# Shaping a minibinder against a Micromonospora pisi enzyme

The target was a catechol 2,3-dioxygenase-like lactoylglutathione lyase family enzyme from Micromonospora pisi.

Target sequence: MTTRLHHLAITATDLAKSAPGYDAILGVLGYRRHITTDAICTWNGREPEILLYPAEGDDRTPHQHGRPGWQHSAFTVADRATVHAAHEAAVDSGWTVVHPPKEYNYTPGYFAVFVEDLDGVRLEIAHIPATGK

Starting binder: QQQESEEELARELEEIRREYKALIRDSAGSISAASQELLDVMFEALYLALVAGNAPLAKAVMKIAKRNGLHAYAYVFARRLQRRLRRFRQQQQ

This is the structural model for those sequences.
């Protein structure tokens, strides 16, 4: 047994408003919407599973990337076409494109897009080729 | 409808095709000749469906793309075309 992240939970200011964007982007990544209630939306079919909760109380201050806390999460994908597809899904969902699809010098062929949801939660979608492939 | 508008859409389609071929070149692996032929047919079908507003046809093409492991390519093309059609139609006002 290898330790793996089983699920990632995200809080949204407005669950109903945010869930469609996650449908679009996570759908490109191979997820399916699983549970839908007023209290939670979930996506499974991939690991980690993704959970979206509504904000509690009256504070609707967006997530700020530069503050202490979760800085971003990254999903690996099989090809560059999927990085581009996630970018298109983010644009159509009204998400912020922080960095459009491009190569990064981290490893050969590392190709990624960085987006933020409606509350400033940052996701990276990256194609990270294995050695020689 | 306007002859000029149809010619402008045809030019937009050719530009999108060039962008799409660049996408294929940027992929980590090659796409088989059979898959490239299927994508070419799907481009034309998606173009015609989206221009005509034929949602059932567009949906069917996307389903075929998914079954053949080509969903990401078809998705990128469809979203870029829809966005340009929306902007183009707004400019006609």
């Amino acid at each position: 047994m290898t330790t793996r992240l089983h699920h990632l939970a995200i809080t949204a200011t407005d669950l109903a408003k945010s869930a469609p964007g996650y449908d679009a982007i996570l759908g490109v990544l191979g997820y399916r919407r699983h549970i839908t209630t007023d209290a939670i939306c979930t996506w499974n079919g991939r690991e980690p599973e993704i959970l979206l909760y509504p904000a509690e109380g009256d504070d609707r201050t967006p997530h700020q990337h530069g503050r202490p806390g979760w800085q971003h999460s990254a999903f690996t994908v099989a090809d560059r076409a999927t990085v581009h597809a996630a970018h298109e899904a983010a644009v159509d969902s009204g998400w912020t494109v922080v960095h459009p699809p491009k190569e990064y010098n981290y490893t050969p062929g590392y190709f990624a897009v960085f987006v933020e949801d409606l509350d400033g939660v940052r996701l990276e979608i990256a194609h990270i080729p294995a050695t020689g492939k | 409808q306007q002859q000029e508008s149809e010619e402008e859409l045809a030019r937009e389609l050719e530009e999108i095709r060039r962008e799409y071929k660049a996408l294929i070149r940027d992929s980590a692996g090659s796409i088989s000749a059979a898959s490239q032929e299927l994508l070419d047919v799907m481009f034309e079908a998606l173009y015609l469906a989206l221009v005509a507003g034929n949602a059932p046809l567009a949906k069917a093409v996307m389903k075929i793309a998914k079954r053949n492991g080509l969903h990401a390519y078809a998705y990128v093309f469809a979203r870029r075309l829809q966005r340009r059609l929306r902007r183009f139609r707004q400019q006609q006002q």

All structures and binding changes described here were computed, not measured.

## Helices 1 and 4

The first candidate made the binder substitutions L23E/Y75R. L23, in helix 1, rested against target H84, while Y75, in helix 4, lay across target V28, A85, E88 and A89. The pair was predicted to impair binding. No reliable bound arrangement emerged, perhaps because charged side chains made poor replacements for nonpolar packing surfaces.

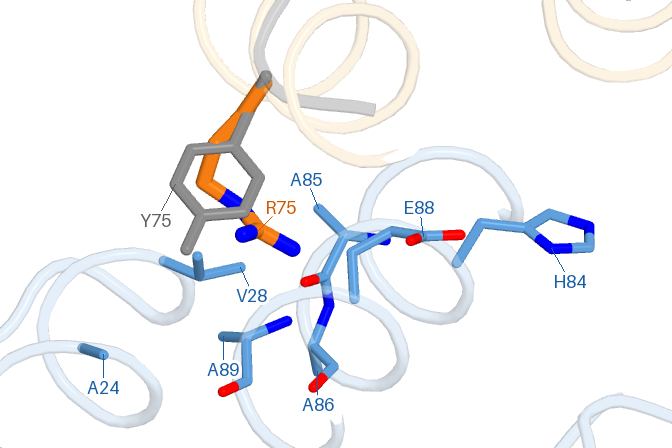
Y75R overlaid on the earlier pose near target V28, A85, E88 and A89, with the old side chain gray, the new one orange and target residues blue. Here and below, any dashes link polar atoms that lie close in one sampled model; only those that persist from model to model count as bonds in the text.

Next came D26N/R83M. Binder D26 only grazed target R80 and H84, whereas R83 formed salt bridges with target E88 and D92 and leaned on V91. The substitutions weakened predicted binding, and the binder could not be placed with confidence. Methionine cannot form salt bridges, a plausible cost beside two acidic residues.

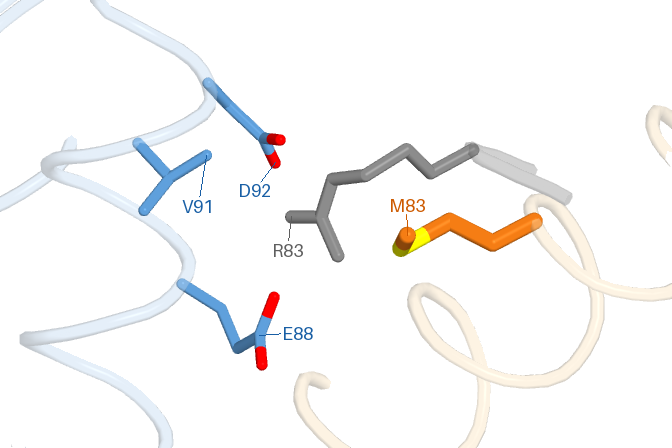
R83M beside target E88, V91 and D92.

S27P/R80L replaced a serine that brushed target R80 and A81, along with the binder's own R80, which paired with target E88. Compared with the working design, this candidate lost predicted affinity. Its position was uncertain, but either the missing charge or a proline distorting the end of helix 1 could have been responsible.

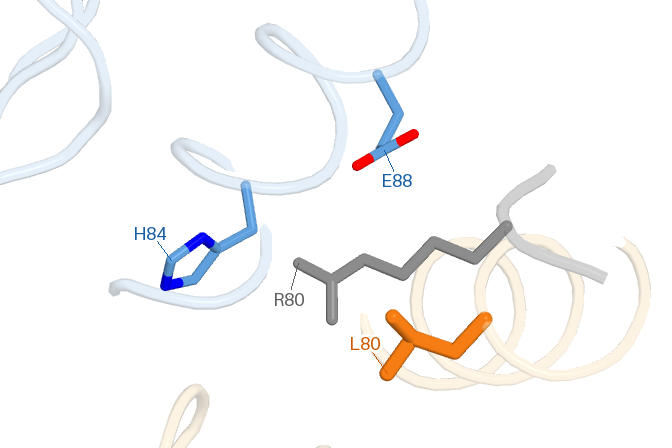
Binder R80L beside target H84 and E88.

D26W/Y75I revisited the aspartate near target R80 and H84 and the tyrosine spanning target V28, A85, E88 and A89. Modelled affinity fell, with no convincing complex, so the starting binder remained the working design. Tryptophan may have been too bulky, or isoleucine too short.

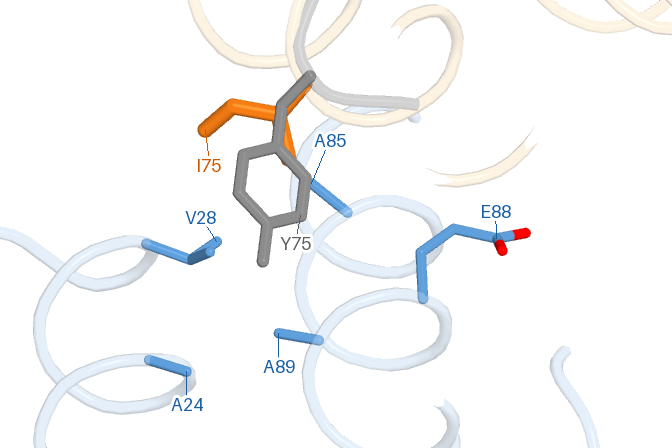
Y75I among target V28, A85, E88 and A89.

E15Q/D26E changed a helix 1 residue with no lasting target contact and lengthened the aspartate that skimmed target R80 and H84. The prediction was an improvement, and this became the working design. E26 packed against target R80, formed a salt bridge with it and hydrogen-bonded to H84. The extra methylene probably brought the carboxylate within reach, although E15Q may also have contributed.

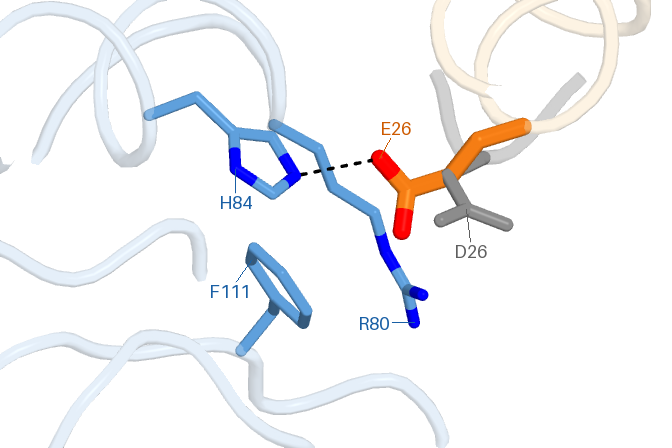
D26E with target R80, H84 and F111.

## Around target E88, and the binder's outer surface

Y73A/R80K altered two helix 4 residues: the tyrosine against target A81 and the arginine paired with target E88. It greatly weakened predicted binding and left no dependable pose. Since lysine kept the positive charge, losing the aromatic ring was the likelier cause.

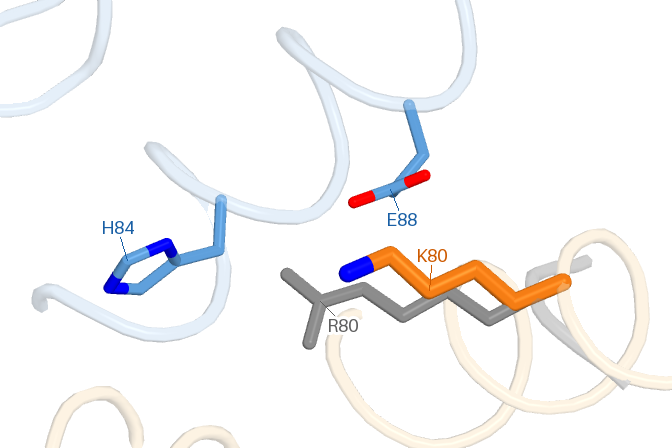
Binder R80K overlaid on the earlier pose, beside target H84 and E88.

A28R/R79S/R80K combined the same lysine with substitutions at loop residue A28, which had no steady partner, and R79, which packed against target E88 and formed a salt bridge with D92. This candidate gained predicted affinity over the working design and replaced it. S79 still touched E88 and now hydrogen-bonded to D92, K80 kept the E88 salt bridge, and binder Y75 regained contact with E88. Lysine was thus acceptable here, adding to the suspicion on Y73A, though no single substitution could be credited with the gain.

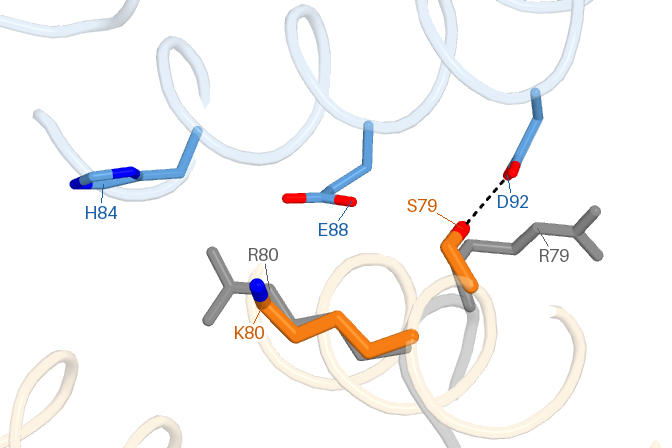
R79S/R80K with target H84, E88 and D92.

Of the positions in E12D/L23I/E37K/V51L, spread over helices 1 and 2, only L23 consistently touched the target, at A81 and H84. Computed affinity rose, and all four substitutions were kept. I23 had the same partners and the others gained none, so the contacts did not explain the rise.

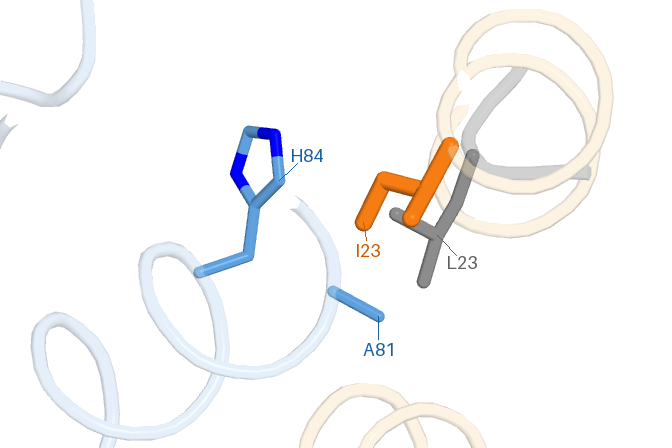
L23I against target A81 and H84.

S5T/V41K changed residues in helices 1 and 2 that lay outside the interface. The model pointed to impaired binding. Neither new residue engaged the target, though lysine in place of a nonpolar valine might have unsettled the binder's own packing.

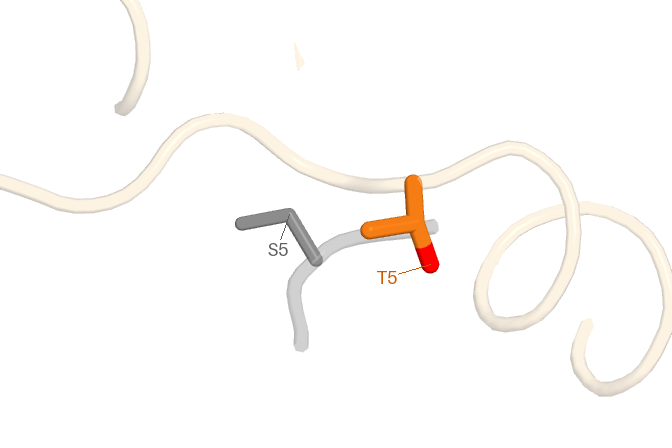
S5T, with the old binder overlaid on the new pose and no target residue nearby.

V76I/S79N/R83K returned to helix 4. V76 nestled against target H84, A85 and E88, S79 hydrogen-bonded to D92, and R83 bridged E88 and D92. These conservative substitutions sharply weakened predicted binding, and no trustworthy complex formed. Isoleucine may have crowded a snug site, or lysine may have failed to span both acids as arginine's broad guanidinium group had.

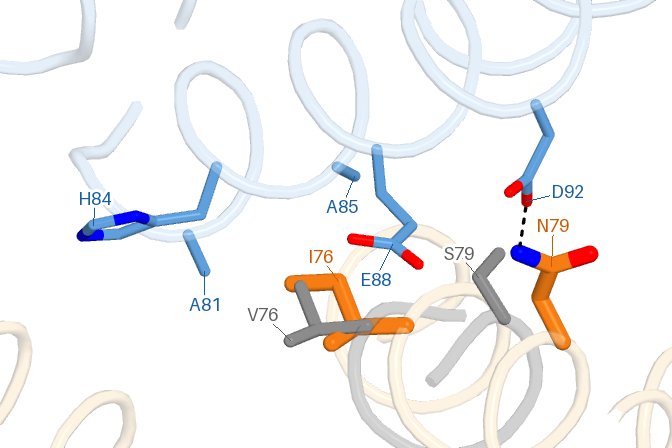
V76I/S79N near target H84, A85, E88 and D92.

Q82R/R84K changed the neighbours of binder R83, neither in steady contact with the target. Relative to the working design, it showed a gain in expected affinity and was carried forward. No direct contacts appeared to explain this, although extra positive charge near target E88 and D92 could have helped at a distance.

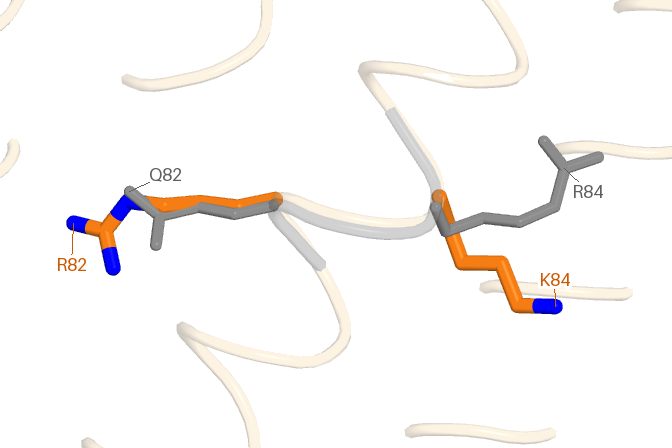
Q82R/R84K, with no target residue close enough to draw.

## Around target A81 and A85, and beyond

I23T/E26Q/R28D/V76K altered both contact helices and a loop. Binder I23 touched target A81 and H84, E26 by now retained only its hydrogen bond to H84, R28 sat near the like-charged target R80, and V76 packed against H84, A85 and E88. Predicted affinity fell steeply, with no clear docking position. Forcing lysine into the valine's close-packed site was one likely cause, and any relief of repulsion by R28D was not enough to compensate.

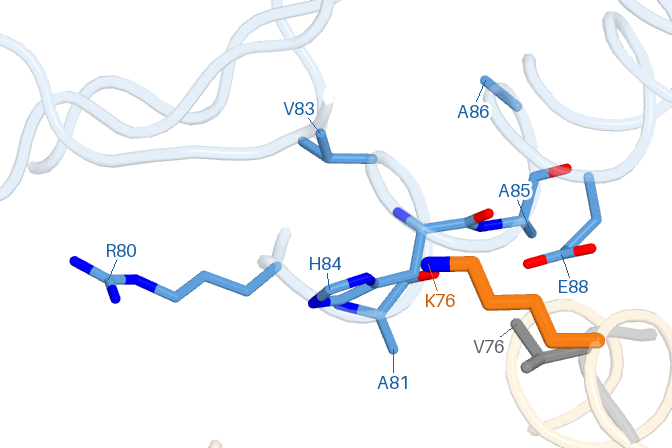
V76K overlaid on the earlier pose, near target H84, A85 and E88.

In S5T/E6A/A33E/Y73T, the only interface residue replaced was Y73, which rested on target A81. Binding was predicted to suffer. T73 scarcely reached A81, and the other new residues stayed clear of the target. As with Y73A, a smaller side chain probably gave up useful packing.

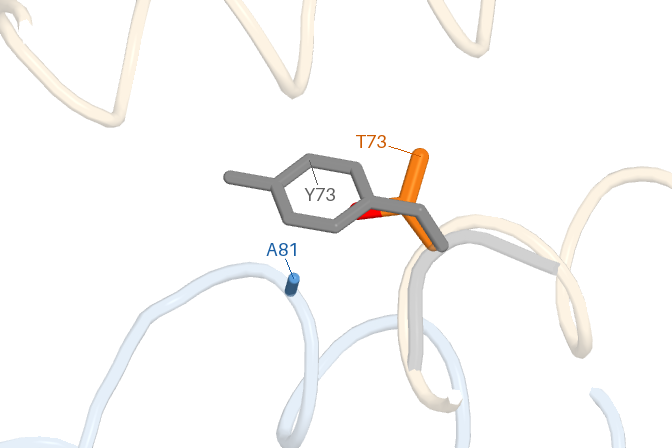
Y73T beside target A81.

Y75K/K80R/R83K replaced the tyrosine covering target V28, A85, E88 and A89, and swapped the basic residues facing E88 and D92. It severely weakened modelled binding, leaving the pose unresolved. Arginine had already served at binder position 80, so the two new lysines were the stronger suspects.

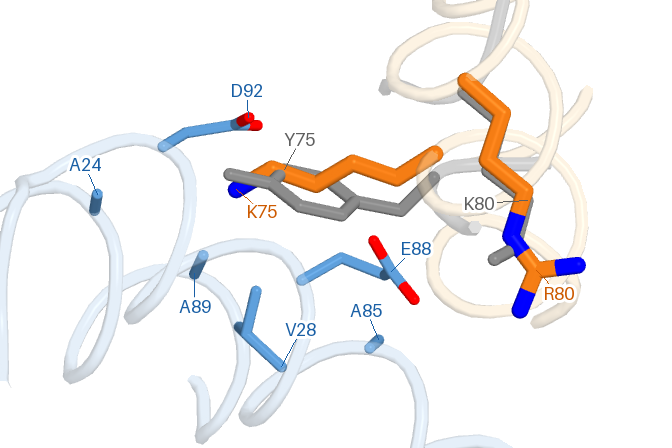
Y75K/K80R overlaid on the earlier pose, near target V28, A85, E88 and A89.

D40E/Q91S changed residues in helices 2 and 4 with no stable target partners. Against the working design, it showed a large loss of predicted affinity. Neither new residue made a steady contact, but binder Y75 lost its packing against target E88. That hinted at an indirect shift without explaining the size of the loss.

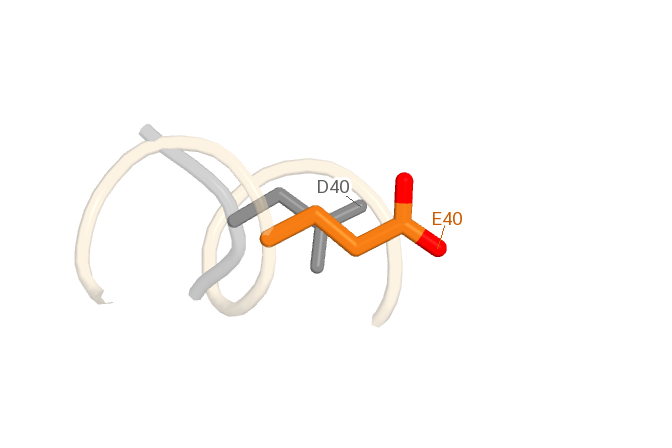
D40E, with no target residue close enough to draw.

K21Q/Y75I paired a substitution outside the interface, in helix 1, with another at the tyrosine lying over target V28, A85, E88 and A89. Computed affinity dropped sharply. I75 reached only A85, and Q21 had no steady partner. This was the clearest suggestion that position 75 needed the ring's reach as well as hydrophobicity.

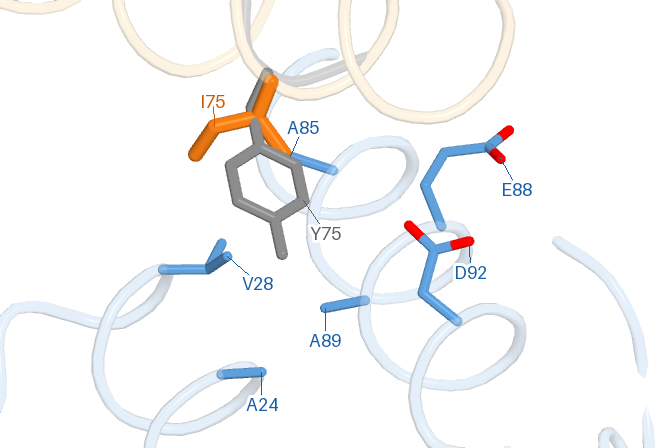
Y75I with target V28, A85, E88 and A89.

E26R/Y75F/S79W/R83K altered the binder's hydrogen-bonding partners for target H84 and D92, the ring beside V28 and A85, and the arginine bridging E88 and D92. The prediction was a major impairment, with no credible bound arrangement. Repulsion from target R80, a bulky tryptophan or weaker salt bridges could each have contributed, so the value of the tyrosine's hydroxyl remained unknown.

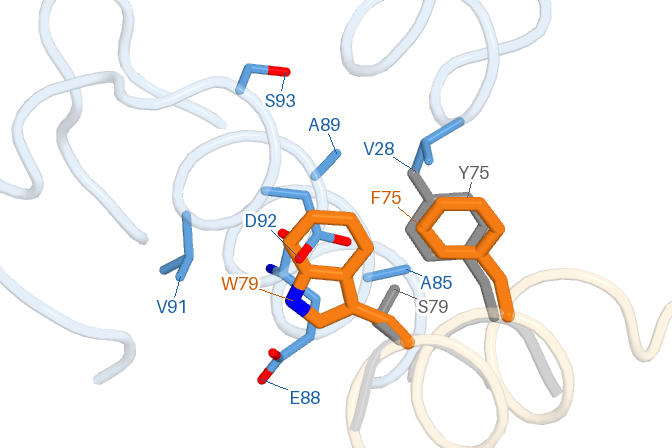
Y75F/S79W overlaid on the earlier pose, near target V28, A85, E88 and D92.

## The interface as a whole

The best design was the one completed by Q82R/R84K. It carried E12D/E15Q/L23I/D26E/A28R/E37K/V51L/R79S/R80K/Q82R/R84K, had a confidently modelled interface and was predicted to bind far better than the starting binder.

Final binder: QQQESEEELARDLEQIRREYKAIIRESRGSISAASQKLLDVMFEALYLALLAGNAPLAKAVMKIAKRNGLHAYAYVFASKLRRKLRRFRQQQQ

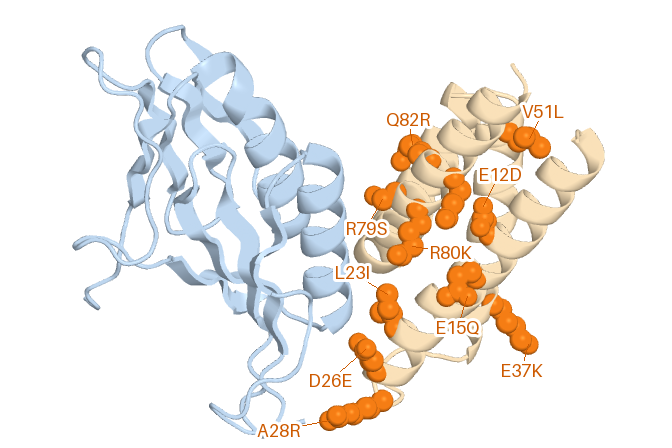
The final complex, with the target pale blue, the binder pale orange and side chains that differ from the start as orange spheres.

Substitutions always came in groups, so the preferences at individual positions are inferences. The predictions favored an interface carried by binder helix 4, with tyrosine at 75 spread over target V28, A85, E88 and A89, and a compact valine at 76 against H84, A85 and E88. Nearby, binder Y73 covered target A81, and the untested A72 sat against A81 and T82.

Opposite target E88 and D92, the predictions favored arginine at binder position 83 and lysine or arginine at 80, while a small, hydrogen-bonding serine sufficed at 79. On helix 1, they favored leucine or isoleucine at 23 and a glutamate at 26 long enough to reach target H84.

They disfavored candidates that put a charge at binder position 75 or 76, shrank either interface tyrosine, or replaced R83, even with lysine. Substitutions outside the interface moved predicted affinity in both directions, so those positions should not be assumed neutral.